Designing a minibinder against a plant sulfhydryl oxidase

A phenylalanine sat at the heart of the site on this flowering-plant sulfhydryl oxidase, among helical leucines and threonines, with acidic residues toward one edge and proline-containing loops toward the other.

Target sequence: MTPPISNPKISSTTREFYGSAGPVTKEGLGRATWTFLHTLAAQYPDNPTRQQKKDVKELMSILSRMYPCKECANHFQEILRSNPVQAGSHAEFSQWLCHVHNTVNRSLNKVVFPCERVDARWGKLECEQRACDVLGSTTSFWK

Starting binder, 63 residues: SRMVDELIEEVRNDLSPRMLRALGGHLEEFYRFHMKYNGTPGSEAFLEPLFRRIIELVVRILN

Computed backbone of the complex, before any changes:
């Protein structure tokens, strides 16, 4: 299945892409980045070591410098300065990331996600049968 | 690219099969999208060390 390259702005078609089959849009790259971050946060330890907390902070710093849209990267760096990374536990990091994602979405006039449901949306790996997914995986709160 | 495949193989060696199933595809998509979006010949040499560090951090964060 090969989606049309000339229509990358239609976000509803990104699920049909096979990896890098079509051109990468800013919207698609952003979605891949947030999906990676939220799935990482869902697996973050409940009681992280000092090194793991430091590593999360370094990861976010690297991402803030390499995000491909210069304007987006500068904006994200400003958000991180105003909202220092909170990585003291799985719950703290997941909530922090959700609030930062919402801050970015507000600046883009996109809908925000109710952060009390972040575990249901992204689930820990142990939720293989959707036991933690109250709203189902088809919900697209962050469009 | 061979380098992307080698980096992904390093992650596979250090993460459990369950973590690879849930996170591995998202990590690969994240990496490939960044390489393709930023990918000019000079960009690849600049971005590769950053992605190696990100993978190292992910392994430590989850282990």
């Amino acid at each position: 299945m090969t989606p049309p390259i000339s229509n990358p702005k239609i976000s509803s078609t990104t699920r049909e892409f096979y990896g890098s089959a079509g051109p990468v849009t800013k919207e698609g790259l952003g979605r891949a980045t947030w999906t990676f971050l939220h799935t990482l946060a869902a697996q973050y330890p409940d009681n992280p070591t000092r090194q793991q907390k430091k590593d999360v902070k370094e990861l976010m710093s690297i991402l803030s410098r390499m995000y491909p849209c210069k304007e987006c990267a500068n904006h994200f760096q400003e958000i991180l300065r105003s909202n220092p990374v909170q990585a003291g536990s799985h719950a703290e990091f997941s909530q922090w990331l959700c609030h930062v994602h919402n801050t970015v979405n507000r600046s883009l006039n996109k809908v925000v996600f109710p952060c009390e449901r972040v575990d249901a949306r992204w689930g820990k790996l142990e939720c293989e049968q959707r036991a933690c997914d109250v709203l189902g995986s088809t919900t697209s709160f962050w469009k | 690219s061979r380098m992307v495949d080698e980096l992904i193989e390093e992650v596979r060696n250090d993460l459990s099969p369950r973590m690879l199933r849930a996170l591995g595809g998202h990590l690969e998509e994240f990496y490939r999208f960044h390489m393709k979006y930023n990918g000019t010949p000079g960009s690849e040499a600049f971005l590769e060390p950053l992605f190696r560090r990100i993978i190292e951090l992910v392994v430590r964060i989850l282990n």

All structures and binding effects here came from computation, not from measurement.

That phenylalanine was target F36. Binder helix 2 ran past it to the loops around target V24 and P68, while helix 3 covered the target surface from Q52 to M66. A script chose the substitutions, all in the binder, and each mutant was built on and compared with the best design so far, called the working design.

The first mutant combined R18P, R21F and L23G in helix 2. Binder R18 had formed a salt bridge with target E126, R21 had grazed target E128, and L23 had packed against target T39 and L40. The model predicted impaired binding, and the mutant was discarded. The proline only brushed target R130 and D133, and the other two residues made no lasting contact. Lost interactions may have contributed, as may the tendency of proline and glycine to destabilize helices.

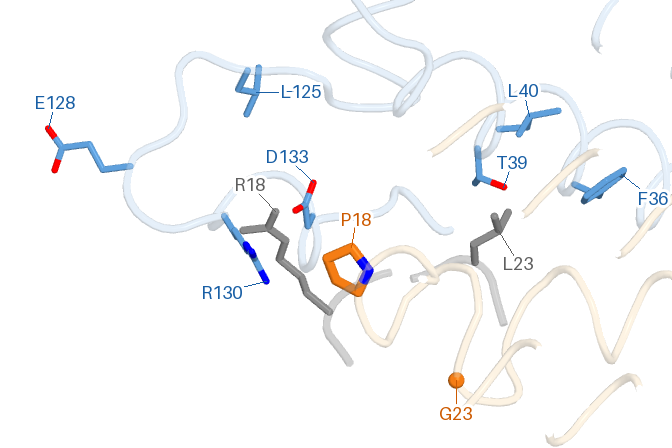
R18P and L23G near target T39, L40, R130 and D133, with old side chains gray, new ones orange and target residues blue. Dashes in these pictures mark polar contacts in a single prediction; some don't hold up in repeat predictions, and the text doesn't count them.

R53H and I61K came next, in helix 3. Binder R53 had paired with target E58 and leaned on I62. Binder I61 had nestled among target Y44, D55, V56 and L59, with a backbone hydrogen bond to Q52. The mutant showed far poorer predicted binding and was dropped. No reliable binding mode emerged, so new contacts could not be read. A charged lysine in that largely nonpolar niche was a plausible cause.

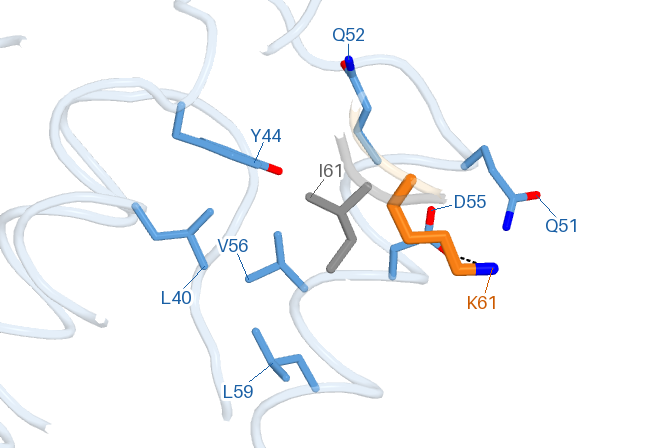
I61K among target Y44, D55, V56 and L59.

Another mutant joined R53K, I54A and R60Q. Beyond the contacts of binder R53, I54 had covered target L59, I62 and M66, and R60 had made a salt bridge to target D55 and a backbone hydrogen bond to Q52. Swapped into the working design, these substitutions sharply impaired predicted binding and were not kept. The lysine retained only the packing on target I62, while the alanine and glutamine hardly reached the target. Helix 3 had probably given up too much nonpolar and electrostatic contact at once.

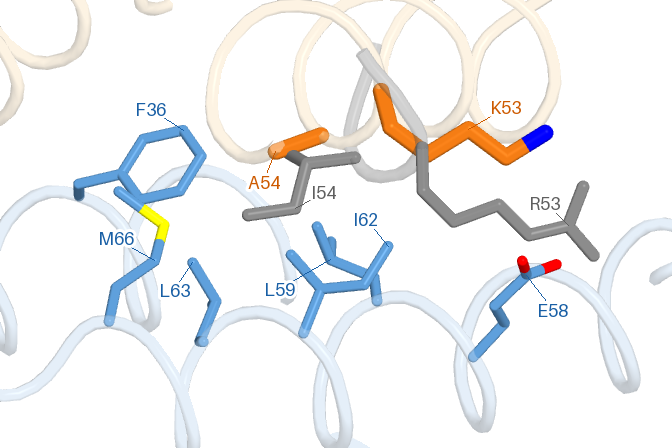
I54A and R53K beside target E58, L59, I62 and M66.

L23Q and I61L altered the binder leucine on target T39 and L40 and the isoleucine beside target Y44. The model returned weaker binding, so the start stood. The glutamine kept its packing and added hydrogen bonds to target T39 and the backbone of F36 and L40. The leucine lost target D55 and L59, and neighboring binder R60 lost its bond to Q52. Either polarity at position 23 or altered shape at 61 could have been responsible.

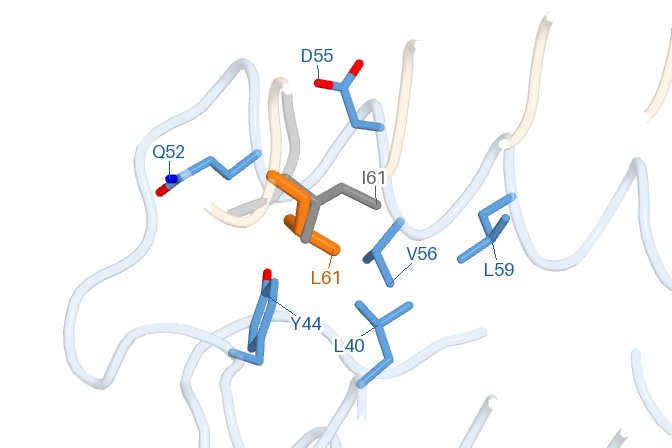
I61L with target Y44, Q52, V56 and L59.

R21D, L27E and I61M were then tested together. Binder R21 had skimmed target E128, L27 had rested on target F36, and I61 had filled its niche. Predicted binding was much poorer, and the mutant was set aside. The model could not place it with confidence. A carboxylate facing an aromatic ring seemed a likely liability, though the flexible methionine might also have fitted badly.

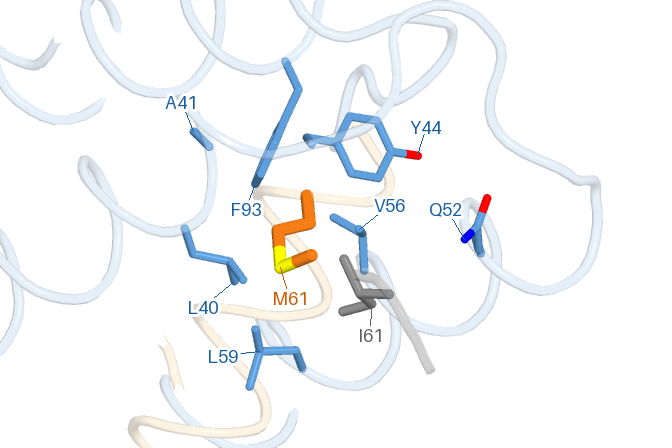
I61M near target Y44, V56 and L59, with the mutant laid onto the earlier design's pose.

F51W and L57W put two tryptophans into helix 3. Binder F51 had touched target M66, and L57 had lain across target D55, E58 and L59. In the working design, the pair greatly reduced predicted binding and was rejected. Again there was no trustworthy pose. The bulky rings may have crowded the interface or the binder's own core.

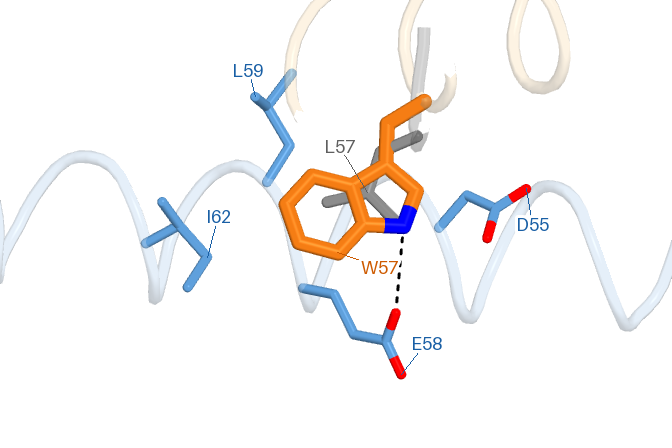
L57W beside target D55, E58, L59 and I62.

L23Y and Y37I changed two sites along helix 2. Binder L23 had met target T39 and L40, and Y37 had spread over target V24, T25, K26, L29 and P68. The computed result was impaired binding, and neither was retained. The tyrosine added target F36, but the isoleucine missed K26, and binder H34 lost its hydrogen bond to target T33. A broad ring may have suited those loops better than a short, branched side chain.

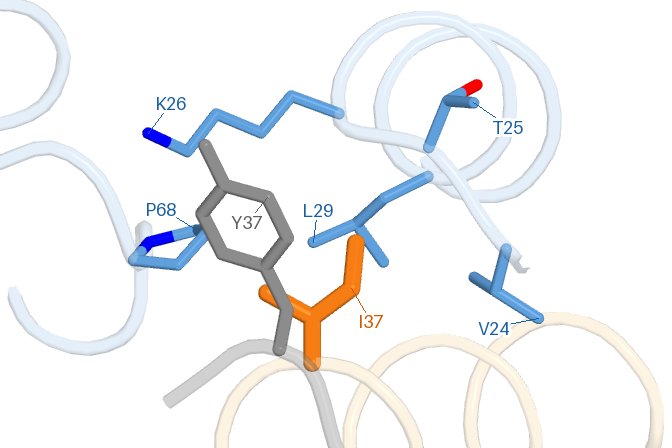
Y37I against target V24, T25, K26, L29 and P68.

The next mutant carried R2K, D14K and R53I. Binder R2 and D14, in helix 1, had no stable target contacts, whereas R53 had engaged target E58 and I62. It showed better predicted binding and became the working design. Neither lysine engaged the target. The isoleucine kept the packing on target I62 without the salt bridge, and binder M19 gained target Q43. The salt bridge thus appeared dispensable, and a nonpolar partner may have suited I62, although the lysines could have helped indirectly.

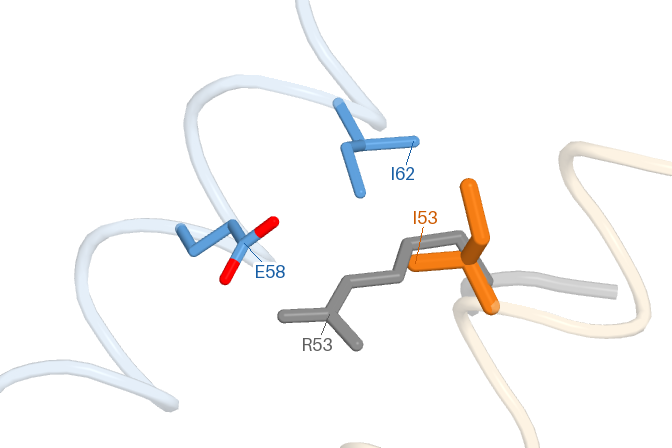
R53I beside target E58 and I62.

R21E, A22G and I61F followed. Binder R21 now made no steady contact, A22 sat against target Q43, and I61 still lay beside target Y44 and V56. Introduced into the working design, they severely weakened predicted binding and were abandoned. No dependable complex was found. Phenylalanine may have been too large for the niche, and glycine may have loosened helix 2.

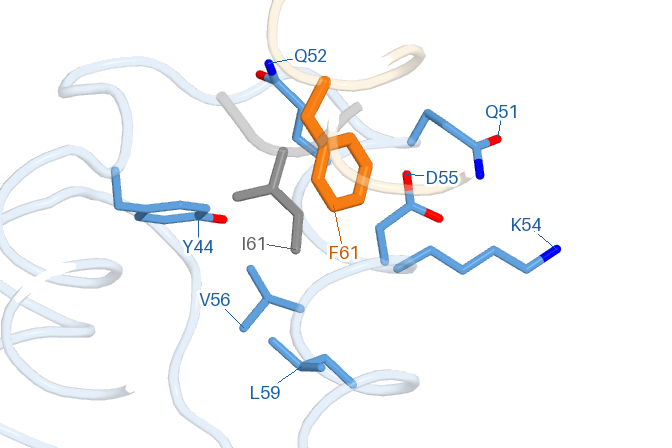
I61F near target Y44, D55, V56 and L59, with the mutant superimposed on the earlier design's pose.

L23Q returned, this time with G25A. Binder L23 had packed on target T39 and L40, and G25 had no regular partner. The model indicated impaired binding, leaving the working design in place. The glutamine made the same hydrogen bonds as before, the alanine reached target F141, and binder I54 lost target M66. Two setbacks sharing L23Q suggested that, in this pose, its hydrogen bonds did not repay the cost of burying an amide.

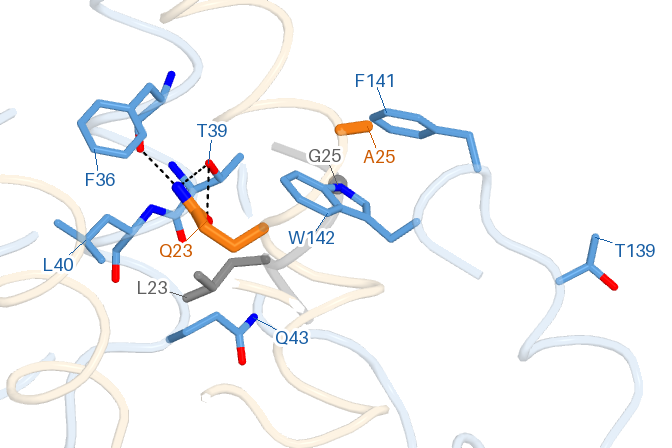
L23Q and G25A with target F36, T39, L40 and F141.

E28D was paired with R60N. Binder E28 had not engaged the target, while R60 had held target D55 and Q52. This mutant showed far poorer predicted binding and was not carried forward. Neither new residue made a stable contact, and the binder shifted, with its F30 leaving target L63 and its F33 trading target G28 for P68. Together with the R60Q mutant, this suggested that the long, positive arginine anchored helix 3 at target D55.

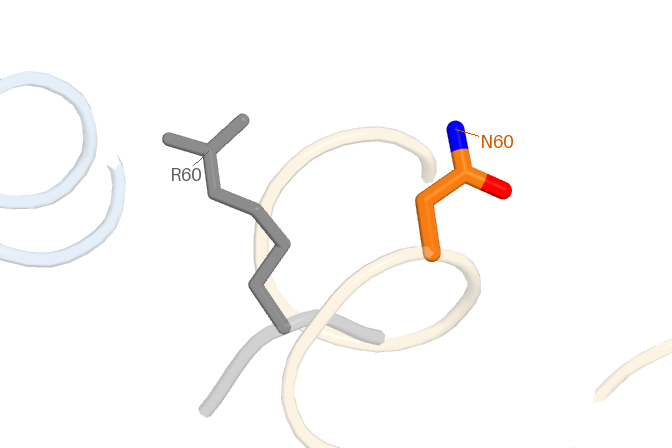
R60N with the old binder laid onto the new pose and no target residue close enough to draw.

M19R, F33H and Y37W all fell in helix 2. Binder M19 had touched target Q43, F33 had covered target V24, G28, L29 and A32, and Y37 had lain on the loops beside it. Swapped in, they lowered predicted binding and were discarded. The arginine barely reached target Q43, the histidine kept the phenylalanine's partners, and the tryptophan lost target K26. Histidine was perhaps too polar for that patch, but the three effects could not be separated.

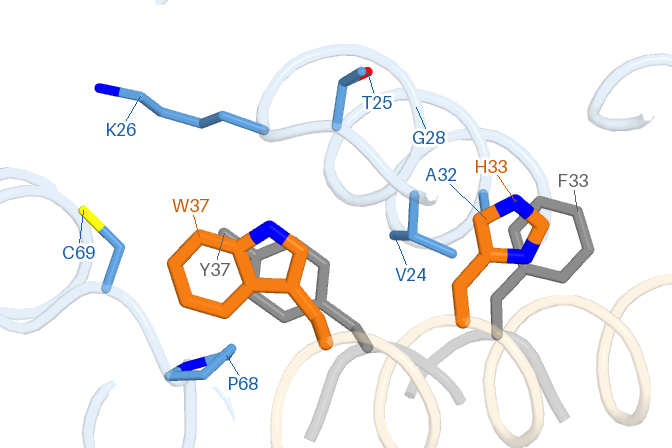
Y37W and F33H over target V24, T25, K26, A32 and P68.

D5S and H26F were tried next. Binder D5 had made no lasting contact, and H26 had rested on target T35 and T39. The model gave greatly improved binding, and this became the working design. The binder settled into a new pose, with its F26 against target A32, T33, F36 and L63, while its S5 only grazed target F17 and Y18. Binder M19 moved onto target F36, R18 reached target T39, and S16 hydrogen-bonded to target Q43. A nonpolar ring seated in this hydrophobic patch was the likeliest explanation, though this mutant alone could not prove it.

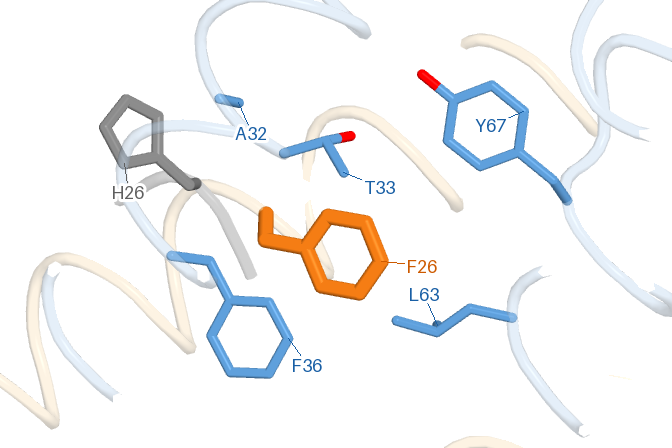
H26F among target A32, T33, F36 and L63, with the old binder laid onto the new pose.

K2R and S5D restored two starting residues, alongside G25N. Binder K2, S5 and G25 had only brushed the target, around F17, Y18 and A32. Predicted binding was essentially unchanged, so the working design stayed. The arginine made no steady contact, the aspartate formed a salt bridge with target R15 and hydrogen bonds to Y18, and the asparagine packed on Y18. These peripheral contacts brought no evident net benefit. That the gain survived reversal of D5S pointed to H26F as its source.

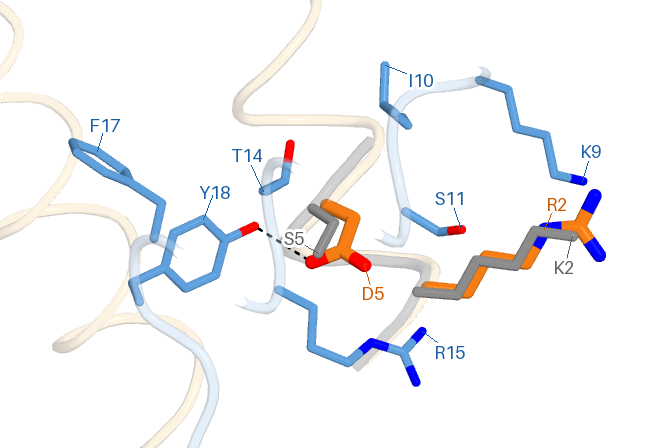
S5D and K2R near target T14, R15, F17 and Y18.

S5V and P17Q replaced a binder serine that skimmed target F17 and Y18 and a proline with no fixed partner. They did not appreciably alter predicted binding and were not adopted. The valine packed on target Y18 and the glutamine stayed free, suggesting that both positions lay outside the important surface.

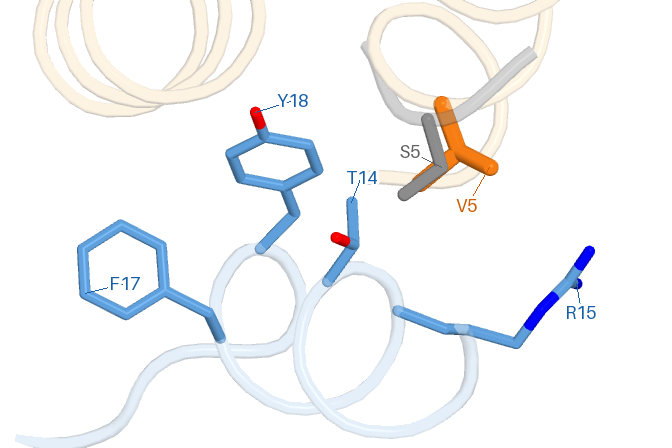
S5V beside target F17 and Y18.

K2L and E9I made helix 1 more hydrophobic. Binder K2 had scarcely touched target Y18, and E9 had no consistent contact. The model reported about the same binding, and the working design was retained. Neither new side chain engaged the target, so the added nonpolar surface presumably had nothing to pack against.

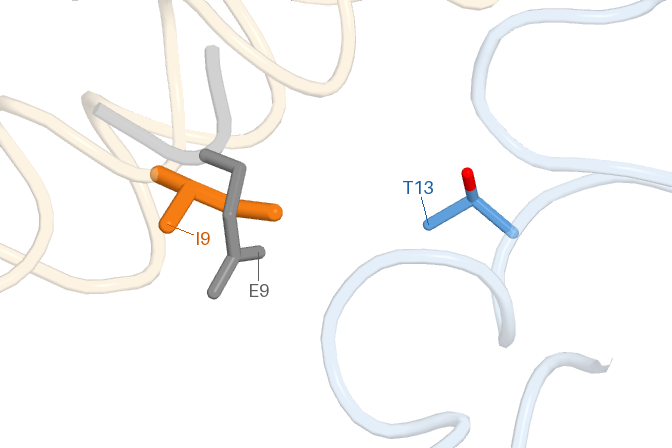
E9I and target T13.

S5D reappeared with G24K and E29D. Binder S5 had lain at the fringe near target Y18, G24 had been free of the target, and E29 had packed on target L29 and A32. The mutant showed little change in predicted binding and was not kept. Positions 5 and 24 made no stable contacts, and binder D29 kept both partners, so the shorter acid apparently sufficed.

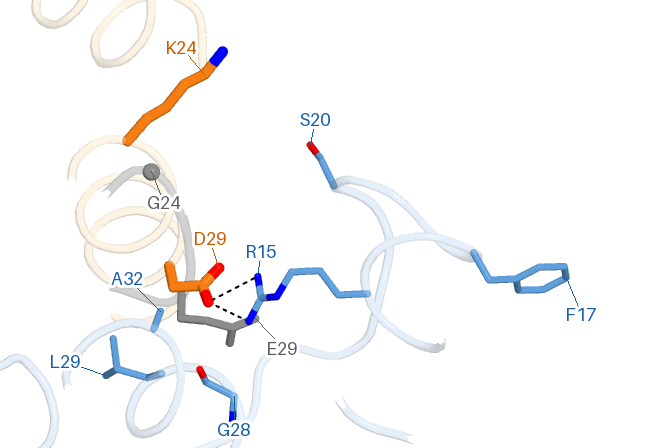
E29D and G24K near target G28, L29 and A32.

S16K, A22I and R32W touched three contact sites. Binder S16 had hydrogen-bonded to target Q43, A22 had packed on target T35 and T39, and R32 had bonded to target S20 and the G22 backbone while resting on V24. In the working design, they left predicted binding roughly level and were passed over. The lysine hardly met target Q43, the isoleucine added target F36, and the tryptophan packed on target I5, R15 and V24. New packing may have offset the lost hydrogen bonds, or those bonds may have mattered little.

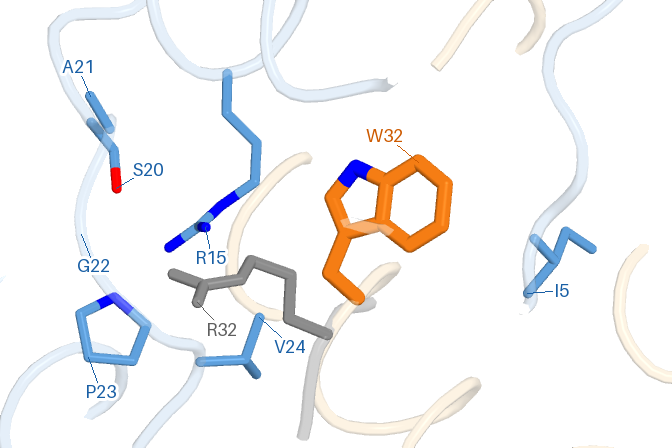
R32W among target I5, R15, S20, G22 and V24.

S5A, R12I and L23E formed another mutant. Binder S5 had grazed target F17 and Y18, R12 had no steady partner, and L23 now packed on target F36. The model predicted essentially unaltered binding, and the working design remained. The alanine met target Y18, the isoleucine stayed free, and the glutamate still packed on target F36. Tolerance of a charge here, after the earlier glutamine setbacks, suggested that position 23 had become less demanding in the new pose.

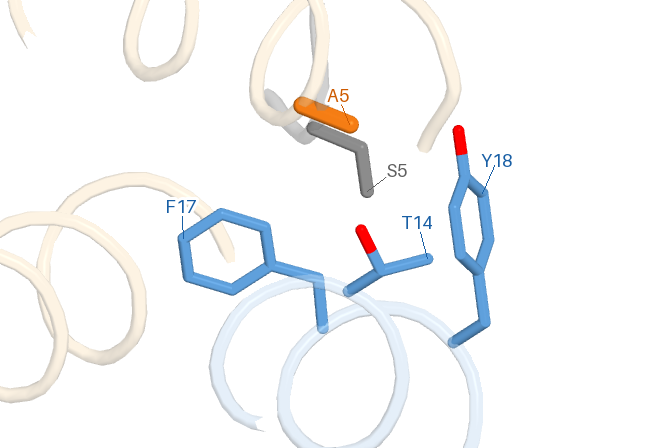
S5A near target T14, F17 and Y18.

The best design overall carried R2K, D5S, D14K, H26F and R53I. Its predicted binding was far better than that of the start, and its interface was modelled with confidence.

Final binder: SKMVSELIEEVRNKLSPRMLRALGGFLEEFYRFHMKYNGTPGSEAFLEPLFRIIIELVVRILN

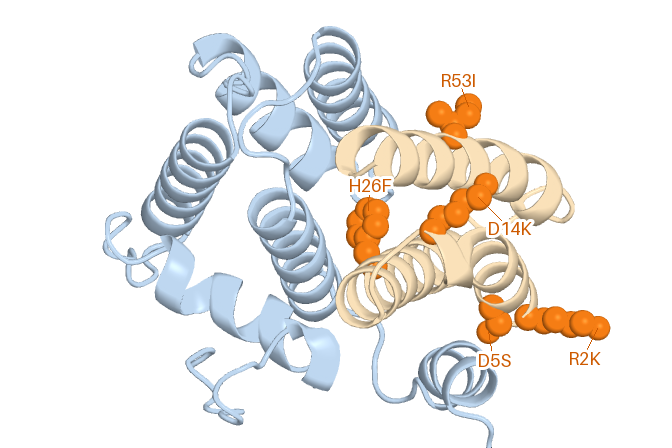
The final complex, with the target pale blue, the binder pale orange and the side chains that differ from the start shown as orange spheres.

For this target, the predictions favored a nonpolar center, above all phenylalanine at binder position 26 against target A32, T33, F36 and L63, with binder M19 and V58 also meeting F36. In the final pose, binder F30 and F33 laid aromatic rings over the target's M66 to C69 stretch, with F33 also covering the V24 loop. Along helix 3, the favored design kept medium-sized aliphatic residues at 54 and 57 against target L59, isoleucine at 61 beside target Y44 and V56, and arginine at 60 opposite target D55. Isoleucine was acceptable at 53, with no salt bridge to target E58.

The predictions disfavored mutants that replaced binder I61, shortened R60 or I54, put tryptophans at 51 and 57, placed an acid at 27, or brought glycine or proline into helix 2. Those substitutions all had companions and were tested before the H26F pose appeared, so they were cautions rather than firm rules. Extra contacts from helix 1 to the target's N-terminal region offered no clear predicted gain.